A binder for this site on RimM, a ribosome maturation factor from Bacteroidia, faces a mixed chemical problem. Aromatic and aliphatic side chains lie exposed on the target's strands, while the surrounding loops and helices carry both positive and negative charges.

Target sequence: MITKSDLLKIGSLAKPHGVSGEILIRILPELIDHDPDPEFLFLDLHGGLVPFEVQSLRIRNSGDLLVILDRLDSEEKVRKLQGAEIYIDPQEIGEPPANDLFNYAALKGYKVIDSKFGEIGVVKSVAEIKNNPVLELEHQGSEVLIPFHEHFITSVDRKSRTIHLETPEGLIDLYLQ

The starting minibinder, a helical chain of 63 residues: SVEEKKEYVIEIFKKYGVAPKFEKLYKALGRINPKLSEEEILETSKTMVFLRAEFLGEEIEEQ

The predicted pose of the binder on its target:
């Protein structure tokens, strides 16, 4: 017997989207930074969990999902199911790229690669300056401080333990002289 | 063996009129709760497919 306790609730079916047959799935706020890749969505319909195979999936900038589901091929069918809570296999939620936001110390040891200058160093520590996280690293004997902020950090790859930077012109130059 | 269990499940689907076209669902449920017996996974798969057909207004196949 499969119950909701075997699954992870990720959100709800919101509405039909556009004319391509896509359906908008509203994602729970705590899961927005995840990278889900589910094979099935399980909709909680009052009679039980109902499976729909995912035909395609893309993630909006908001973090919500746009999906095409097998057998949900008309606006009428989708509207009938609006508001249904959606569950997936917990193993398919993916690892959140922002999970380390609560523990910046975990970034110690990550390689830092700049889009212009390439590999510039390894994170020695993460400090707080005026309540903002700042990466501390050493490059060619000099201390380099990089704000951990979306203006500078383009990605954090936990698998390779790598942080990618795209900084404003002149910022890294100041340290590299 | 895994192959023997797989063949048994396919035979059960055929016997009760549920085609093995739900093989993906069957495998997914086994991964979600590996403690379930093959028969429990089969019954859950049939129930879920039956409920889906009811909500979509599709014809329900006999088991």
């Amino acid at each position: 017997m499969i119950t909701k306790s075997d699954l992870l609730k990720i959100g709800s079916l919101a509405k039909p989207h556009g004319v391509s047959g896509e359906i908008l799935i509203r994602i729970l706020p705590e899961l927005i930074d995840h990278d889900p890749d589910p094979e099935f969505l399980f909709l909680d319909l009052h009679g039980g969990l109902v499976p729909f195979e995912v035909q395609s999936l893309r993630i909006r900038n908001s973090g919500d999902l746009l999906v095409i589901l097998d057998r949900l091929d008309s606006e009428e069918k989708v509207r009938k199911l609006q508001g249904a809570e959606i569950y997936i296999d917990p193993q398919e939620i993916g690892e959140p790229p922002a999970n380390d936001l609560f523990n910046y110390a975990a970034l110690k040891g990550y390689k830092v690669i700049d889009s212009k200058f390439g590999e510039i160093g390894v994170v020695k520590s993460v400090a707080e300056i005026k309540n903002n996280p700042v990466l501390e690293l050493e490059h060619q004997g000099s201390e380099v401080l990089i704000p951990f902020h979306e203006h500078f950090i383009t990605s954090v790859d936990r698998k390779s333990r790598t942080i990618h930077l795209e900084t404003p012109e002149g910022l890294i130059d100041l340290y590299l002289q | 063996s895994v192959e023997e269990k797989k063949e048994y499940v396919i035979e059960i689907f055929k016997k009760y009129g549920v085609a093995p076209k739900f093989e993906k669902l069957y495998k997914a449920l086994g991964r979600i709760n590996p403690k379930l017996s093959e028969e429990e996974i089969l019954e859950t798969s049939k129930t879920m497919v039956f409920l889906r057909a009811e909500f979509l207004g599709e014809e329900i196949e006999e088991q």

All structures and binding outcomes here are computed predictions, with nothing measured experimentally. Each mutation is made in the binder and judged against the current lead, the best design up to that point.

## Trial 1: Leu56→Met

Leu56, in the binder's third helix, rests against target Phe52, Arg71 and Lys77. What does Leu56→Met do to the strength of the modelled complex?

Prediction: Nothing notable. Methionine trades target Arg71 for Leu72, apparently an even exchange. The starting design remains the current lead.

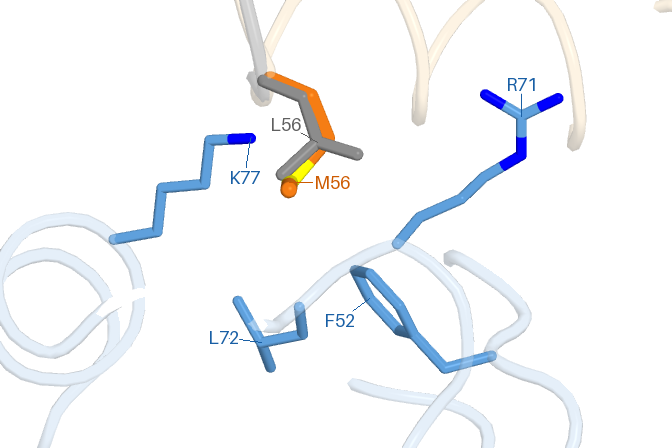
Leu56→Met, with the old side chain gray, the new one orange, and target Phe52, Arg71, Leu72 and Lys77 blue. Only one of the repeated predictions is pictured each time, with dashes for its possible hydrogen bonds; a bond that most other predictions lack is treated as absent in the text.

## Trial 2: Leu36→Phe

Leu36, in a binder loop, touches target Met1 and Ile2. After Leu36→Phe, is the binder expected to bind more or less avidly?

Prediction: Less avidly, it seems. The ring cannot be placed reliably, so crowding is only a guess. Leucine stays.

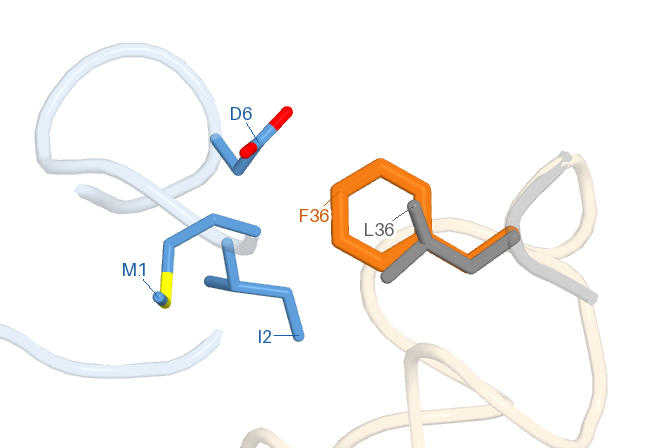
Leu36→Phe beside target Met1, Ile2 and Asp6.

## Trial 3: Leu56→Ile

Binder Leu56 still meets target Phe52, Arg71 and Lys77. Weaker or stronger: the binder with Leu56→Ile?

Prediction: Neither. Isoleucine lets go of target Lys77, while binder Lys24 gains packing against target Glu53. Position 56 seems to tolerate similarly sized hydrophobic residues, and leucine remains.

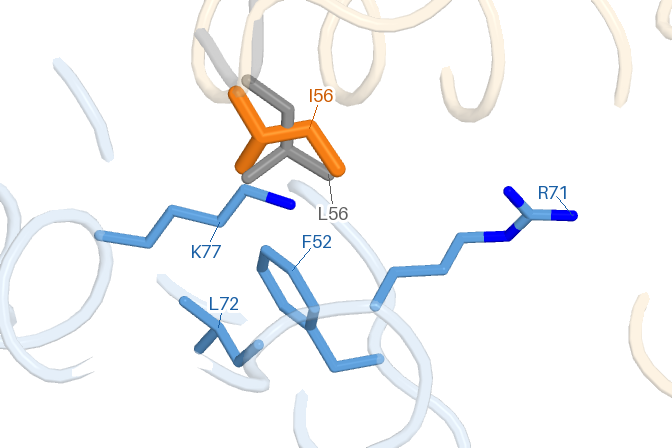
Leu56→Ile with target Phe52, Arg71, Leu72 and Lys77.

## Trial 4: Leu36→Ile

Leu36→Ile moves the branch point of the side chain covering target Met1 and Ile2. What verdict would you give it?

Prediction: Neutral; binding is flat. Isoleucine reaches only target Ile2, which binder Asn33 now also touches, perhaps compensating. The mutation is not kept.

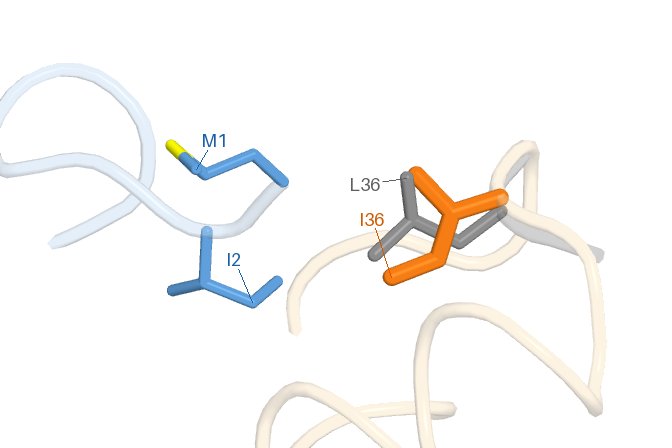
Leu36→Ile beside target Met1 and Ile2.

## Trial 5: Arg52→Phe

Binder Arg52, in helix 3, lies against target Val50, Phe52 and Arg71 and hydrogen-bonds to the backbone of Pro51. What does Arg52→Phe do to the complex's predicted strength?

Prediction: Strengthens it greatly. The ring touches the same three side chains, although the hydrogen bond goes, as does binder Glu58's salt bridge to target Arg71. The likely gain comes from removing a positive charge beside that arginine and giving its hydrophobic neighbours a nonpolar partner. This becomes the current lead.

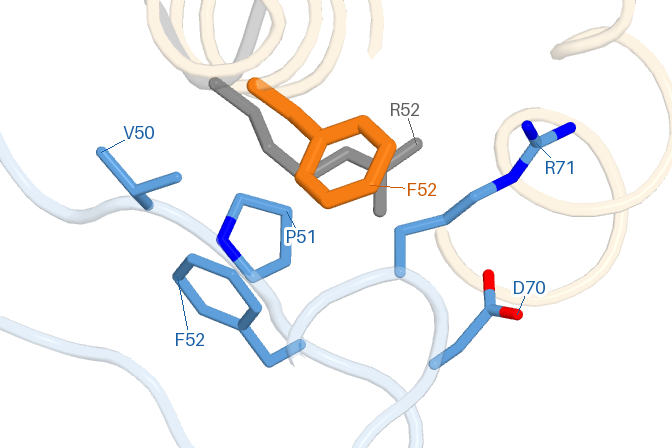
Arg52→Phe with target Val50, Pro51, Phe52 and Arg71.

## Trial 6: Phe55→Val

In the current lead, Phe55 of helix 3 contacts target Phe52, Leu72 and Leu81. After Phe55→Val, does the binder hold on more or less avidly?

Prediction: Less avidly. Valine meets target Leu45, Val50 and Leu81, and binder Glu58 regains its salt bridge. Valine is probably too short to reach target Phe52, and it is dropped.

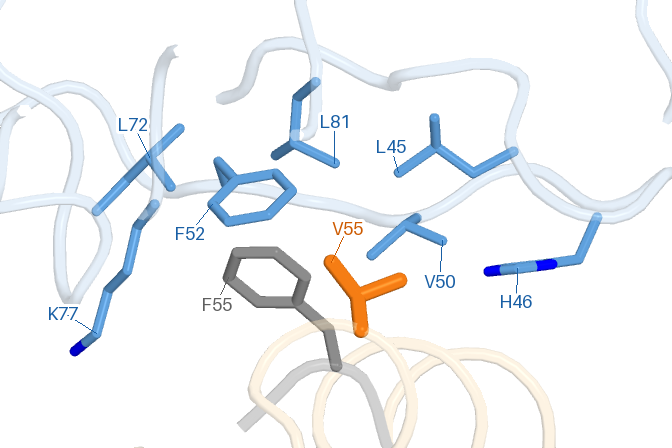
Phe55→Val among target Leu45, Val50, Phe52, Leu72 and Leu81.

## Trial 7: Leu51→Asn

Binder Leu51, in helix 3, leans on the target loop at Gly47 and Gly48. Weaker or stronger with Leu51→Asn?

Prediction: Weaker. Asparagine hydrogen-bonds to the backbone of target Leu49 but leaves the glycines. That bond may not repay the lost packing and the cost of stripping water from an amide. Leucine stays.

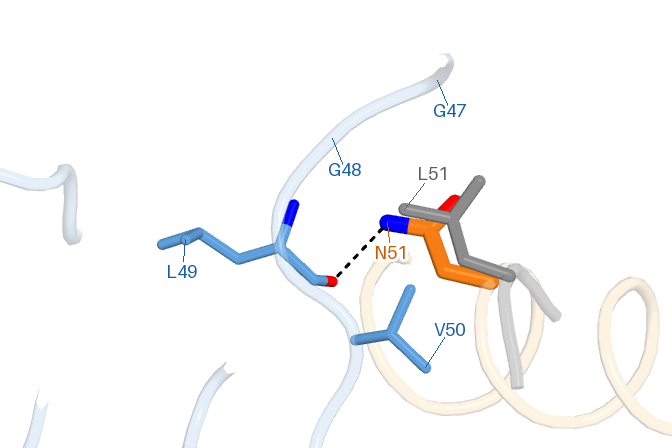
Leu51→Asn beside target Gly47, Gly48 and Leu49.

## Trial 8: Phe52→Tyr

Phe52→Tyr adds a hydroxyl to the binder ring that touches target Val50, Phe52 and Arg71. What is your verdict?

Prediction: Neutral; binding holds level. Tyrosine retains those contacts and hydrogen-bonds to both the backbone and side chain of target Asp70. These bonds probably just replace bonds to water. Phenylalanine remains.

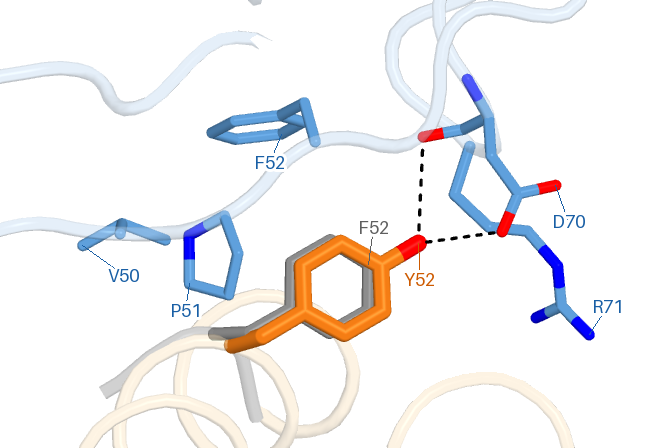
Binder Phe52→Tyr with target Val50, Phe52, Asp70 and Arg71.

## Trial 9: Leu25→Met

From helix 2, binder Leu25 presses on target Phe40, Phe42 and Pro51. What does Leu25→Met do to the modelled complex?

Prediction: Weakens it. Methionine has the same partners, but binder Leu29 loses contact with target Phe42. The longer, more flexible chain may unsettle neighbouring packing, and it is not adopted.

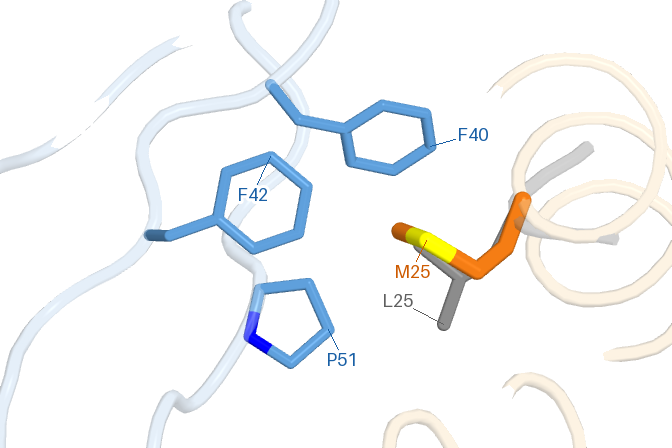
Leu25→Met with target Phe40, Phe42 and Pro51.

## Trial 10: Asn33→Tyr

Asn33, in a binder loop, hydrogen-bonds to target Asp6. After Asn33→Tyr, is binding more or less avid?

Prediction: Less avid, it seems. Tyrosine lies against target Ile2 and Asp6 and bonds to the Thr3 backbone. This apparently fails to make up for the lost hydrogen bond to the aspartate, so asparagine stays.

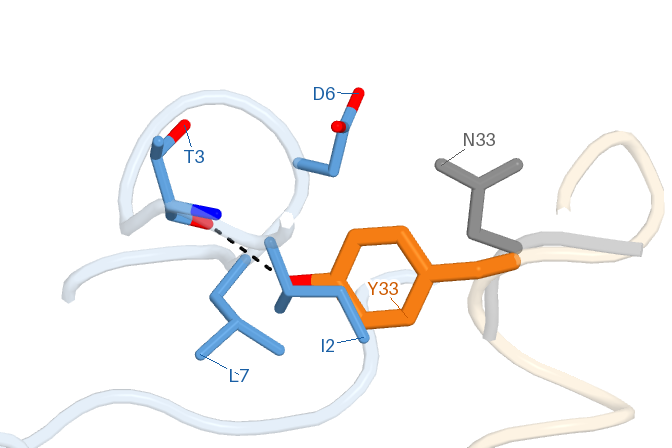
Asn33→Tyr near target Ile2, Thr3 and Asp6.

## Trial 11: Met48→Leu

Binder Met48, in helix 3, sits among target Ile2, Phe42, Leu49 and Pro51. Weaker or stronger: the binder with Met48→Leu?

Prediction: Much weaker. Leucine's position is too uncertain for contacts to explain why. Possibly an unbranched chain threads between these residues where a forked one cannot. Methionine is retained.

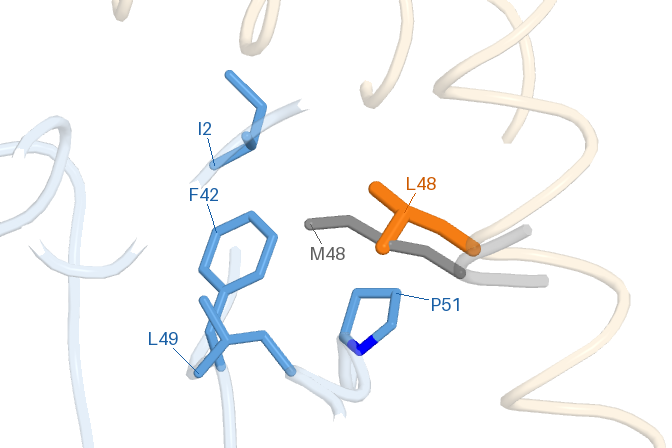
Met48→Leu among target Ile2, Phe42, Leu49 and Pro51.

## Trial 12: Leu51→Phe

Leu51→Phe puts a ring where leucine meets target Gly47 and Gly48. What verdict would you give it?

Prediction: Very unfavourable; binding falls sharply. No dependable arrangement emerges for the ring. Since glycines offer only backbone to lie against, there may be little room for extra bulk. Leucine remains.

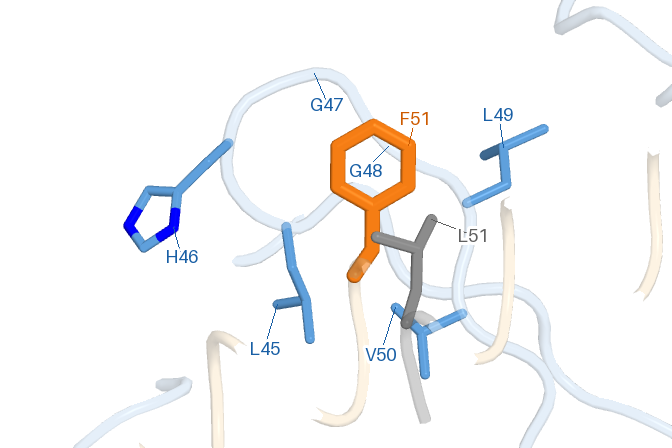
Leu51→Phe beside the target segment from Leu45 to Val50.

## Trial 13: Lys21→Tyr

Binder Lys21, in helix 2, hydrogen-bonds to the backbone of target Pro51. What does Lys21→Tyr do to the complex's computed strength?

Prediction: Weakens it. Tyrosine touches target Phe40, Pro51, Phe52 and Glu53, with backbone hydrogen bonds to all but Phe40. These richer contacts do not explain the decline. The current lead is unchanged.

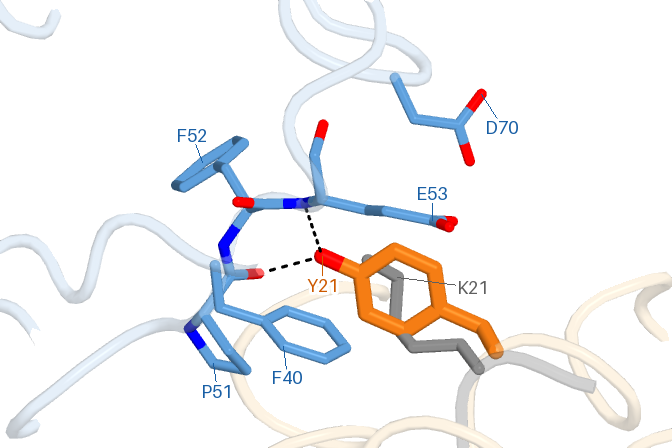
Lys21→Tyr with target Phe40, Pro51, Phe52 and Glu53.

## Trial 14: Thr44→Ile

Thr44, in the binder's third helix, touches target Ile2. After Thr44→Ile, do you expect more or less avid binding?

Prediction: Far less avid. Isoleucine adds contact with target Met1, but binder Leu29 parts from target Phe42, and binder Asn33 loses its bond to target Asp6. The larger residue may wedge the surfaces apart, and it is discarded.

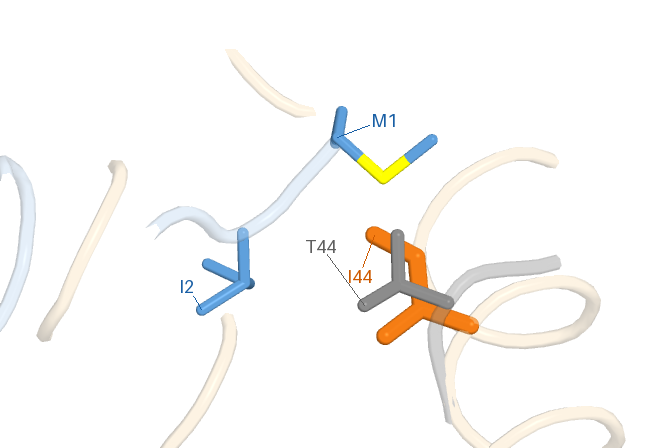
Thr44→Ile beside target Met1 and Ile2.

## Trial 15: Phe55→Leu

Binder Phe55 spans target Phe52, Leu72 and Leu81. Weaker or stronger with Phe55→Leu?

Prediction: Neither. Leucine touches only target Phe52. Valine misses that ring and fares worse, suggesting that this is the contact that counts. Phenylalanine stays.

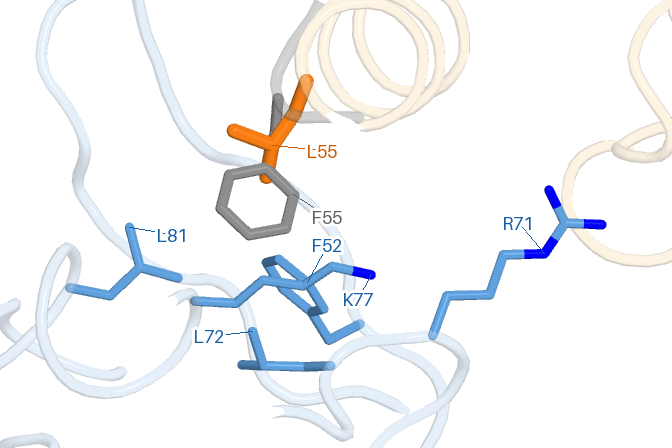
Phe55→Leu with target Phe52, Leu72 and Leu81.

## Trial 16: Thr44→Ser

Thr44→Ser removes a methyl group from the residue lying against target Ile2. What is your verdict?

Prediction: Favourable; binding goes up. Serine contacts target Met1 and Ile2 and hydrogen-bonds to the Ile2 backbone. Together with the isoleucine result, this suggests that a small polar residue lets the target's N-terminus settle closer. Ser44 joins Phe52 in the current lead.

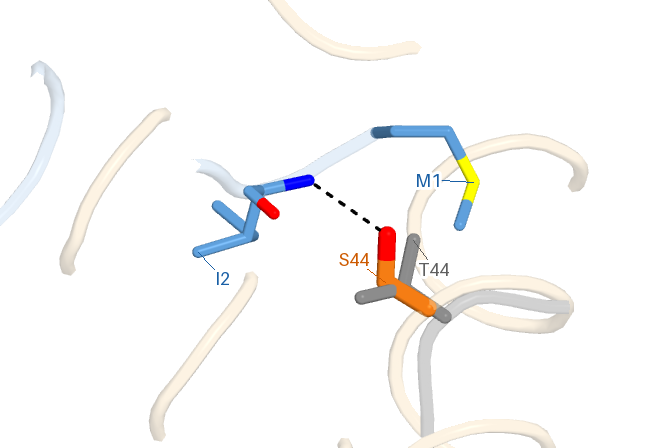
Thr44→Ser beside target Met1 and Ile2.

## Trial 17: Lys21→Leu

Binder Lys21 still bonds to the backbone of target Pro51. What does Lys21→Leu do to the modelled complex?

Prediction: Strengthens it. Leucine gives up that bond and settles against target Phe40. A compact hydrophobic residue may suit this spot better than charged lysine or bulky tyrosine, whose polar tips are costly to bury. Leu21 enters the current lead.

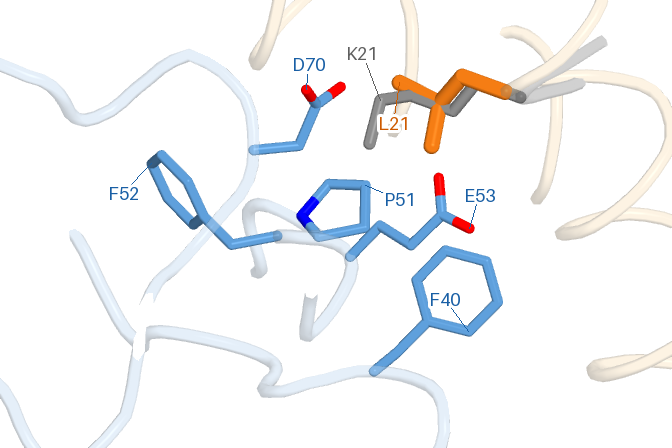
Lys21→Leu with target Phe40 and Pro51.

## Trial 18: Glu43→Leu

Binder Glu43, in helix 3, only grazes target Met1. After Glu43→Leu, does the binder bind more or less avidly?

Prediction: Apparently neither; binding looks unchanged. Leucine makes fuller contact with target Met1, perhaps too exposed a spot to matter. Glutamate remains.

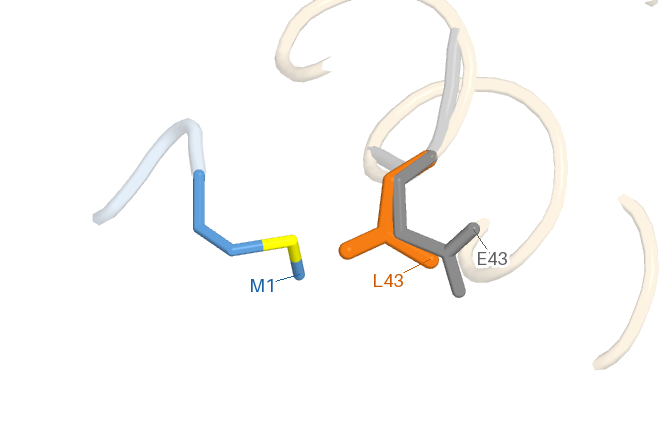
Glu43→Leu beside target Met1.

## Trial 19: Lys24→Arg

Binder Lys24, in helix 2, lies along target Phe40 and Glu53, forming a salt bridge with the latter. Weaker or stronger: the binder with Lys24→Arg?

Prediction: Neither. Arginine preserves the bridge but leaves target Phe40, so either positive residue seems to serve. Lysine stays.

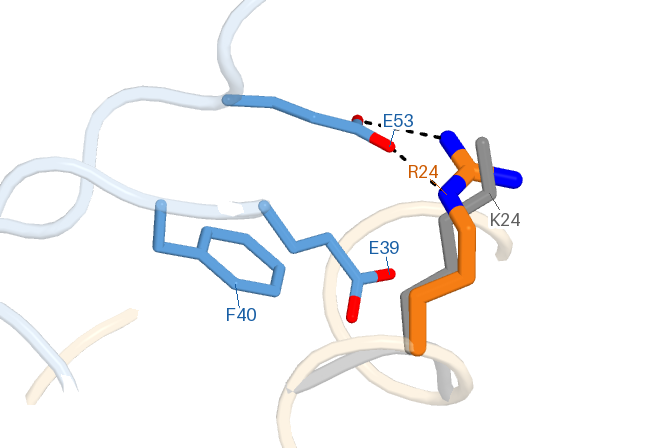
Lys24→Arg with target Glu39, Phe40 and Glu53.

## What the target wants

The best design carries Lys21→Leu + Thr44→Ser + Arg52→Phe. It is predicted to bind far better than the start, through a confidently modelled interface.

Its sequence: SVEEKKEYVIEIFKKYGVAPLFEKLYKALGRINPKLSEEEILESSKTMVFLFAEFLGEEIEEQ

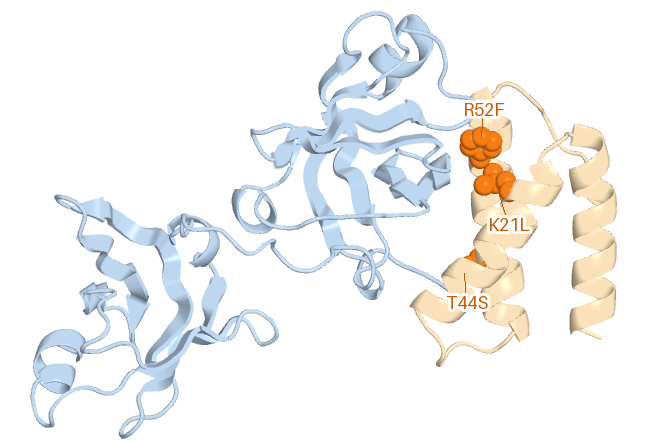
The final complex, with the target pale blue, the binder pale orange and the mutated side chains as orange spheres.

The predictions favour a closely fitted hydrophobic face. Binder Leu21, Leu25, Leu29 and Met48 together cover target Ile2, Phe40, Phe42 and Pro51, while binder Leu51 lies on the glycine loop. Binder position 52 does best with an uncharged aromatic ring beside target Arg71. Position 55 appears to need enough length to reach target Phe52, and position 56 accepts leucine, isoleucine or methionine.

Among polar residues, they favour serine at binder position 44 for the target's Ile2 backbone and asparagine at 33 for target Asp6. Lysine or arginine at 24 pairs equally well with target Glu53.

They argue against a positive charge at binder position 52, large rings at 21, 33, 36 or 51, a polar amide at 51, and added bulk at 44. Even exchanging leucine and methionine at 25 or 48 lowers predicted binding, so side-chain shape seems to matter more here than simply adding contacts.